Biochemist: A phenylalanine stands out in the helical tail of our target, the cell shape determination protein CcmA from an unclassified Chloroflexota. We start with a nanobody, numbered sequentially along its chain.

Target: MAIPQGSNVRADEIIETSIGSSVSMQGILKAEGNIRIDGLFEGKIETAGNVIVGRTGAVAADIVARNVLVAGKVKGNIQAHDRLEIIASGKVLGDIEAITLYIEEGGRHHGQTRMAGDEDADQFLLEGPR

Starting nanobody: QVQLVESGGGLVQAGDSLRLACAASGITVSNYAIGWFRQAPGKEREYIARIKSRDDKTYYADSVKGRYTISRDNAKNTAYLQMNSLKPEDTANYYCAAQVVFRFGGTPSVKQYWGQGTQVTVSS

Predicted starting complex, target first:
């Protein structure tokens, strides 16, 4: 997780799945924890945790995750259930949707952007607690 | 962990005012649509007010329009429901909820959070 460089290491920064820079994989990656991709991945990625696409990573996949950080390349759609961050080295080609979005100067995105929460509020669901 | 906590309910007389608060943690309240609902004993839950994420447009049910005002204070991460000219018919358990909808990736999906409720009792 490329949360800004700092002195604190947090439990939510533990990487459960790591795909190294020499690796090329295809398929569906489903997980509950954090995923870091520094190699080539094609297919789908879905986790309850965070996804980091490292500077050497090249992902041709749809990504659904809590937080997504892109330092490398993504071709596909990204749905971040909290934050999407594209740093200066990052490039995303595809549609993105997030609650918050940060694109660092130099970062690139081509596609549609939807800020979650811009929907018509008349669609508020009436499901309650219990 | 997301939590919504309602407060400000109580026993009041007809004609009085009350202000309900919905304090949020684990989300930023301005990024979510915030709704207020109420449920009287033996009745269906009623959707009574909403303030949209980001643009602050509001909705009110006819039963409360002109008497209730929804607002939020982003610095306190709290939404409010100001209730004026209260009537015995307003007696209910009042709930706040927060909602966001994700539309990309095929079937729309909803993240929705609810508070535990706060009781408002209006005596005649």
């Amino acid at each position: 997780m490329a949360i800004p460089q700092g002195s604190n290491v947090r439990a939510d920064e533990i990487i459960e799945t790591s795909i190294g820079s020499s690796v090329s994989m295809q398929g569906i990656l489903k997980a509950e924890g954090n995923i870091r991709i520094d190699g080539l991945f094609e297919g789908k990625i879905e986790t309850a945790g965070n996804v980091i696409v490292g500077r050497t990573g090249a992902v041709a996949a749809d990504i659904v995750a809590r937080n997504v950080l892109v330092a490398g390349k993504v071709k596909g759609n990204i749905q971040a259930h909290d934050r999407l961050e594209i740093i200066a080295s990052g490039k995303v080609l595809g549609d993105i949707e997030a609650i918050t979005l940060y694109i660092e100067e130099g970062g690139r995105h081509h596609g549609q952007t939807r800020m979650a929460g811009d929907e018509d509020a008349d669609q508020f669901l009436l499901e309650g607690p219990r | 962990q997301v939590q919504l906590v309602e407060s400000g309910g109580g026993l009041v007389q007809a004609g009085d005012s009350l202000r309900l608060a919905c304090a949020a943690s684990g989300i930023t309240v301005s990024n979510y649509a915030i709704g207020w609902f109420r449920q009287a004993p033996g009745k269906e839950r009623e959707y009574i007010a909403r303030i949209k994420s980001r643009d602050d447009k509001t909705y009110y049910a006819d039963s409360v329009k002109g008497r209730y005002t929804i607002s939020r204070d982003n610095a306190k991460n709290t939404a409010y429901l100001q209730m004026n000219s209260l009537k015995p018919e307003d007696t209910a358990n009042y709930y706040c909820a927060a909602q966001v909808v994700f539309r990309f990736g095929g079937t729309p999906s909803v993240k929705q959070y609810w508070g535990q409720g706060t009781q408002v009792t209006v005596s005649s």

Structural biologist: That is target F124, which meets binder A33, F37, A97 and Q99, while CDR3 also lies along the target's strands. All structures and binding outcomes here are computed estimates, not measurements.

Biochemist: Round one is G105F, at a CDR3 glycine with no stable target contact. Is predicted binding gained or reduced?

Structural biologist: Neither; it's about unchanged, so we keep the start. The ring reaches target N77, Q79, D95 and I96, but binder R50 loses its salt bridge to target D122, perhaps cancelling the benefit.

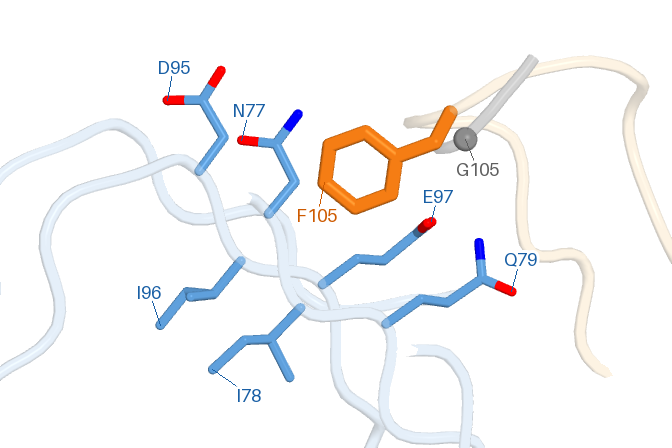
G105F beside target N77, Q79, D95 and I96, with the old side chain gray, the new one orange and target residues blue. These views use one predicted model apiece and draw its polar contacts as dashes; the text counts only contacts that most of the models share.

Biochemist: Binder F102 rests against target Q79, H81, E97, I99 and A116. Summarise the predicted consequence of F102Q.

Structural biologist: Greatly reduced binding, with no reliable docking. A flexible, polar amide probably cannot replace the ring's broad packing surface.

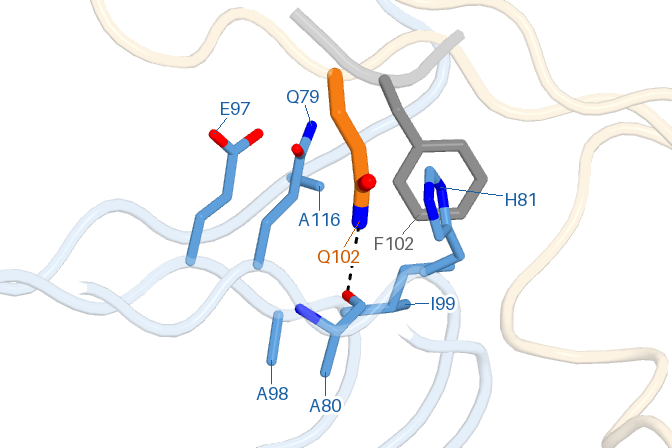
F102Q with target Q79, H81, E97, I99 and A116.

Biochemist: Q99V replaces a CDR3 glutamine touching target F124. Is it a weaker or stronger partner?

Structural biologist: Apparently neither, by prediction, and it isn't kept. Valine meets target L125 instead, seemingly trading one hydrophobic neighbour for another.

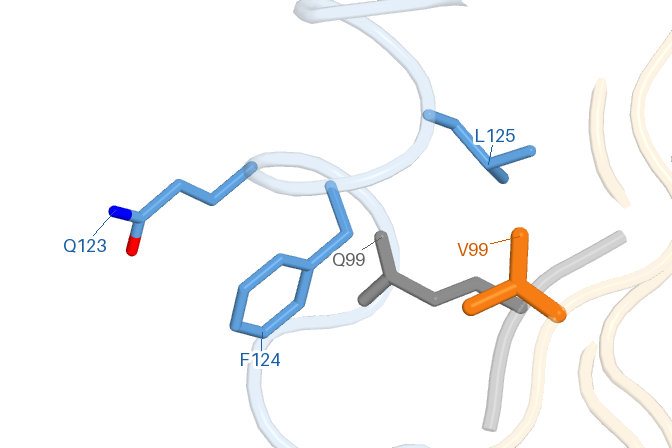
Q99V near target F124 and L125.

Biochemist: Next is G35D+R54N+F102L. Binder G35 grazes target F124, and F102 sits on the strands. R54 hydrogen-bonds to the target backbone at I99 and A116 and pairs with D118. Is modelled binding gained or reduced?

Structural biologist: Sharply reduced, with no dependable placement. Losing the ring again is suspect, but so are adding a charge near target F124 and removing the arginine.

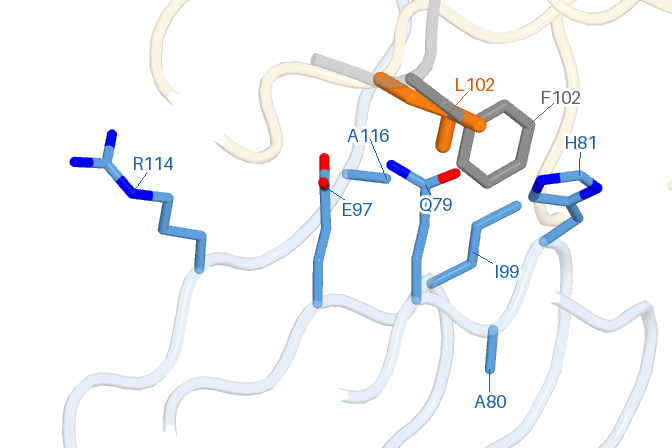
F102L among target Q79, H81, E97, I99 and A116.

Biochemist: Binder R103 bonds through its backbone to target E97 and lies against target R114, despite their like charges. What is the expected consequence of R103N?

Structural biologist: Reduced binding. The backbone bond survives, but both this position and binder F104 lose target R114. The long side chain's packing may outweigh the repulsion.

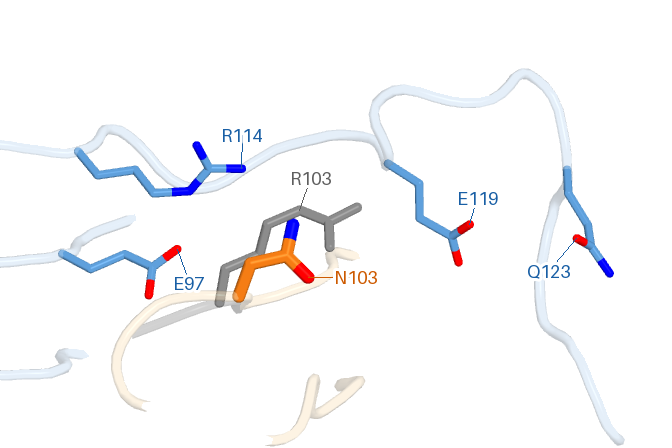
R103N with target E97 and R114.

Biochemist: Consider F104M+S109T. Binder F104 makes backbone bonds to target Q79 and E97 and contacts D95, I96, E97 and R114; binder S109 skims target Q79. Is the prediction weaker or stronger?

Structural biologist: Stronger, it appears, and this becomes the working design. Methionine keeps both bonds and adds packing on target I78 and Q79, while threonine stays peripheral. A flexible chain may fit these strands better, though neither replacement is tested alone.

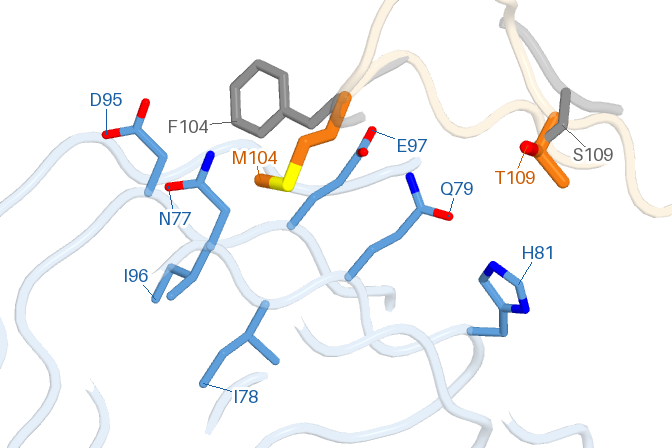
F104M+S109T beside target I78, Q79, H81, I96 and E97.

Biochemist: Now R54Y+V101R. Binder R54 bonds to target A116's backbone, and binder V101 touches target E119. Is computed binding gained or reduced?

Structural biologist: Heavily reduced, and the docking is uncertain. Tyrosine may not reproduce the bond, or arginine may crowd position 101; we can't separate them.

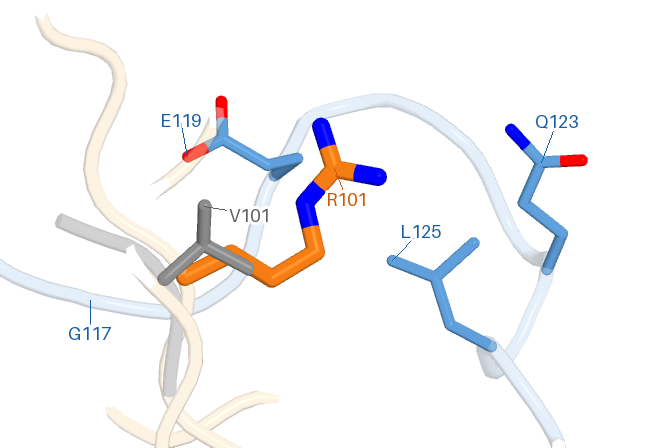
V101R laid onto the earlier design's pose, near target G117, E119 and L125.

Biochemist: In Q99V+R103Y, the glutamine touches target F124 and bonds to L125's backbone. The arginine still meets target E97 and R114, and now pairs with E119. Summarise the prediction.

Structural biologist: Much reduced binding, in a shifted pose. Tyrosine engages target M115, G117 and E119, valine meets A121 and L125, and binder A33 and F37 release target F124. Q99V was neutral earlier, so I suspect R103Y, although the background differs.

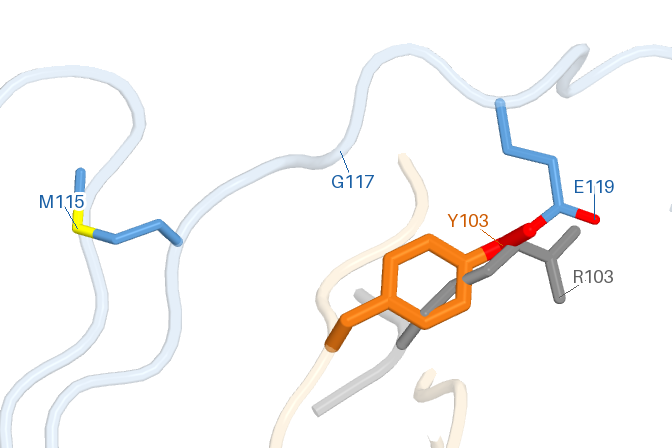
R103Y with target M115, G117 and E119, the old binder laid onto the new pose.

Biochemist: G105F returns, the glycine still lacking a regular contact. Is this a weaker or stronger partner in the model?

Structural biologist: Stronger, it seems, so we carry it forward. The ring now covers target D62 and V64 along with N77 and Q79. F104M+S109T may let it settle differently, so a neutral replacement can deserve another try once its neighbours change.

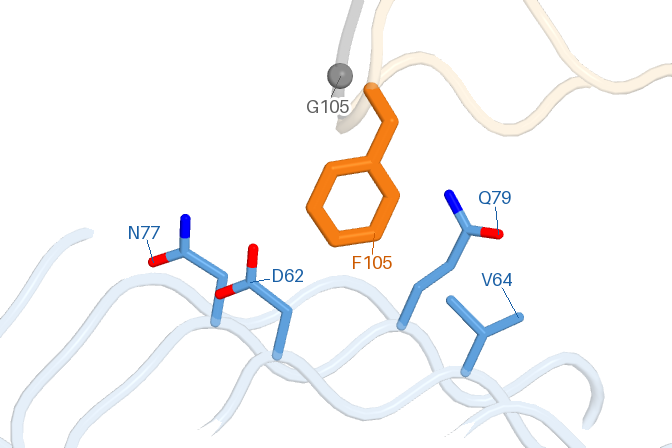
G105F against target D62, V64, N77 and Q79.

Biochemist: F105H replaces that ring on target D62, V64, N77 and Q79. Is predicted binding gained or reduced?

Structural biologist: Reduced. Histidine holds no lasting contact, perhaps being too polar to settle against target V64.

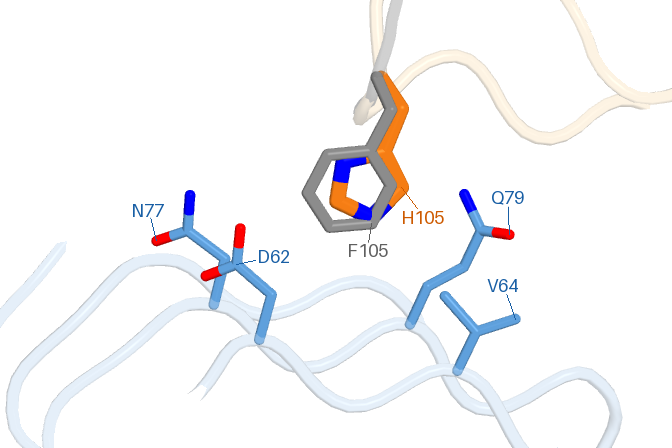
F105H with target D62, V64, N77 and Q79.

Biochemist: Take Y32W+R50L+F105I. Binder Y32 touches target I99, binder R50 touches target F124, and F105 covers that same patch. What consequence is computed?

Structural biologist: Reduced binding. Tryptophan and isoleucine keep their predecessors' partners, while leucine meets target A121 and binder Y47 loses target F124. These contacts don't single out a cause.

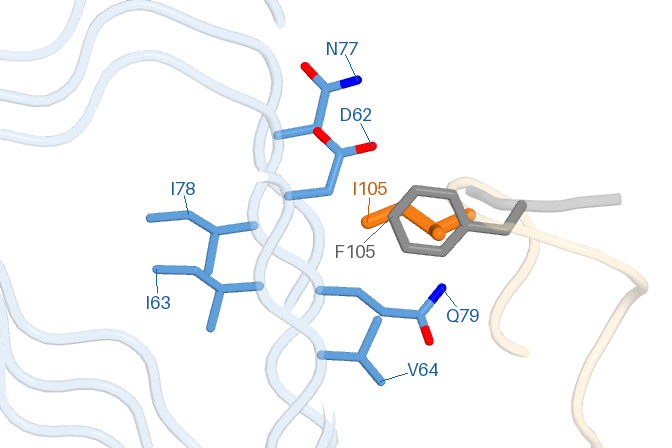
F105I beside target D62, V64, N77 and Q79.

Biochemist: Then comes S53I+Q99I+V101I. Binder S53 brushes target G117, and binder V101 brushes target E97, A116 and G117. Q99 still meets target F124 and L125. Do we expect a weaker or stronger partner?

Structural biologist: Stronger, it appears, and all three join the working design. Binder I99 contacts target A121, F124 and L125, and I101 contacts D118, A121 and F124. I53 lies on target G117 and D118, and both I53 and I101 make backbone bonds to that loop. Together they plausibly bury more of the loop and helix.

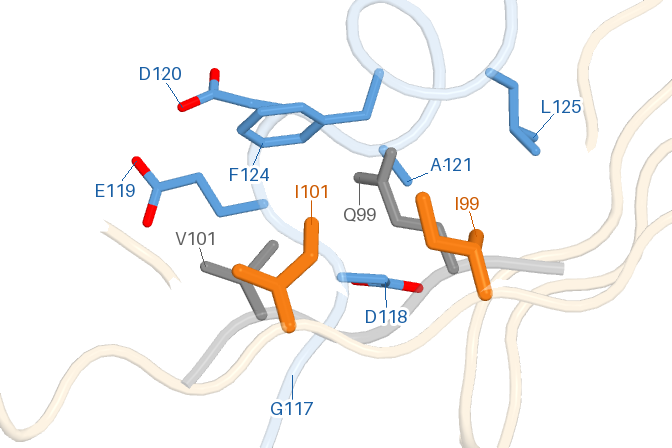
V101I and Q99I with target G117, D118, A121, F124 and L125.

Biochemist: I99G+I101T+M104Y replaces the two isoleucines on the target helix, plus the methionine spanning target N77 to Q79 and D95 to E97. Is modelled binding gained or reduced?

Structural biologist: Greatly reduced. Glycine scarcely reaches target L125, threonine keeps only F124, and tyrosine retains E97 and picks up R114 but leaves the N77 strand. Lost packing at any of them could contribute.

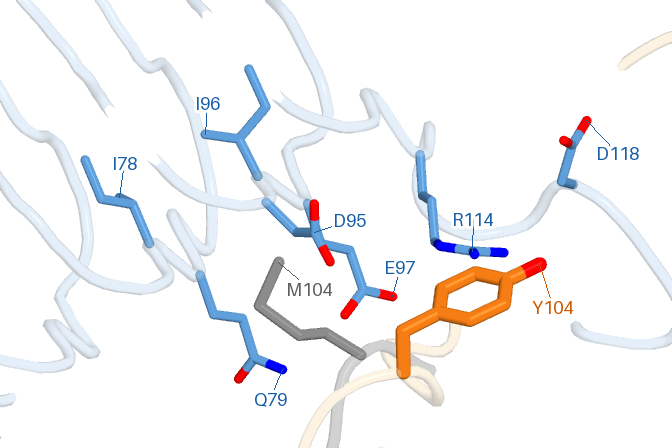
M104Y with target I78, Q79, E97 and R114.

Biochemist: What is predicted for I99T+F102Y? Binder I99 holds target A121, F124 and L125, while F102 nests among target Q79 to H81, E97 to I99, and A116.

Structural biologist: Much reduced binding. Threonine keeps only target L125. Tyrosine bonds to target H81's backbone but loses A80 and A98, so its hydroxyl may disturb the ring's seating.

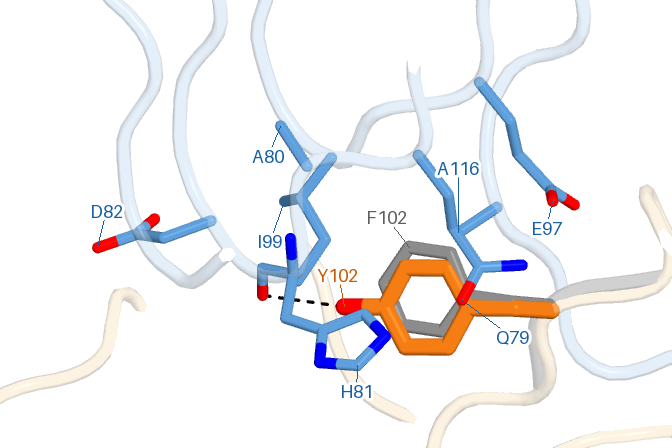
F102Y among target Q79, A80, H81, E97, I99 and A116.

Biochemist: And I99T alone, replacing that isoleucine on target A121, F124 and L125: weaker or stronger by prediction?

Structural biologist: Weaker, it appears, so the working design stays. Threonine only grazes target A121, probably being too small and polar for this surface. The drop is milder than with I99T+F102Y, suggesting that the tyrosine carries its own cost.

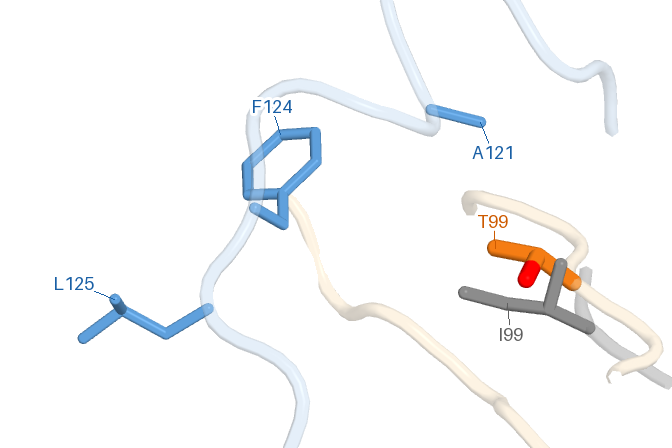
I99T near target A121, F124 and L125.

Biochemist: Which design is best overall?

Structural biologist: The one with S53I+Q99I+V101I+F104M+G105F+S109T, predicted to bind far better than the start, with a confidently modelled interface.

Final nanobody: QVQLVESGGGLVQAGDSLRLACAASGITVSNYAIGWFRQAPGKEREYIARIKIRDDKTYYADSVKGRYTISRDNAKNTAYLQMNSLKPEDTANYYCAAIVIFRMFGTPTVKQYWGQGTQVTVSS

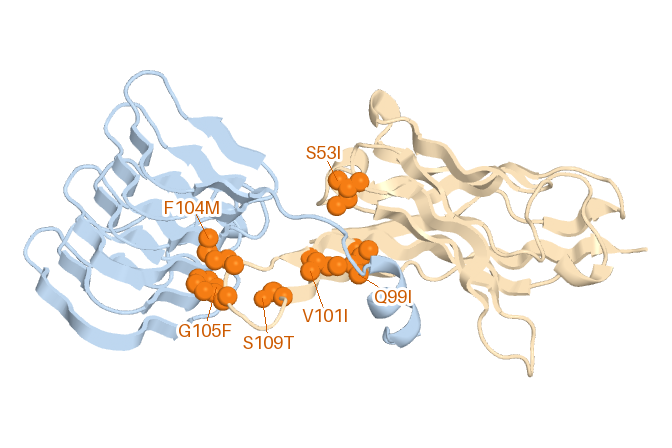
The final complex, target pale blue and binder pale orange, with side chains that differ from the start as orange spheres.

Biochemist: So what does this target want from a binder?

Structural biologist: The predictions favor hydrophobic CDR3 side chains on two surfaces. On the target's strands, that means phenylalanine at binder positions 102 and 105, with methionine at 104. On the helix around target F124, it means isoleucine at binder 99 and 101, with I53 on the adjoining loop, though those three arrived together.

They also favor keeping the binder's arginines: R103 pairs with target D120 in the final model, R50 with D122, and R54 bonds to A116's backbone. The case for R50 and R54 rests on combined replacements. The things to avoid are polar substitutes for binder F102 or F105, shortening R103, and a small or polar residue in place of I99.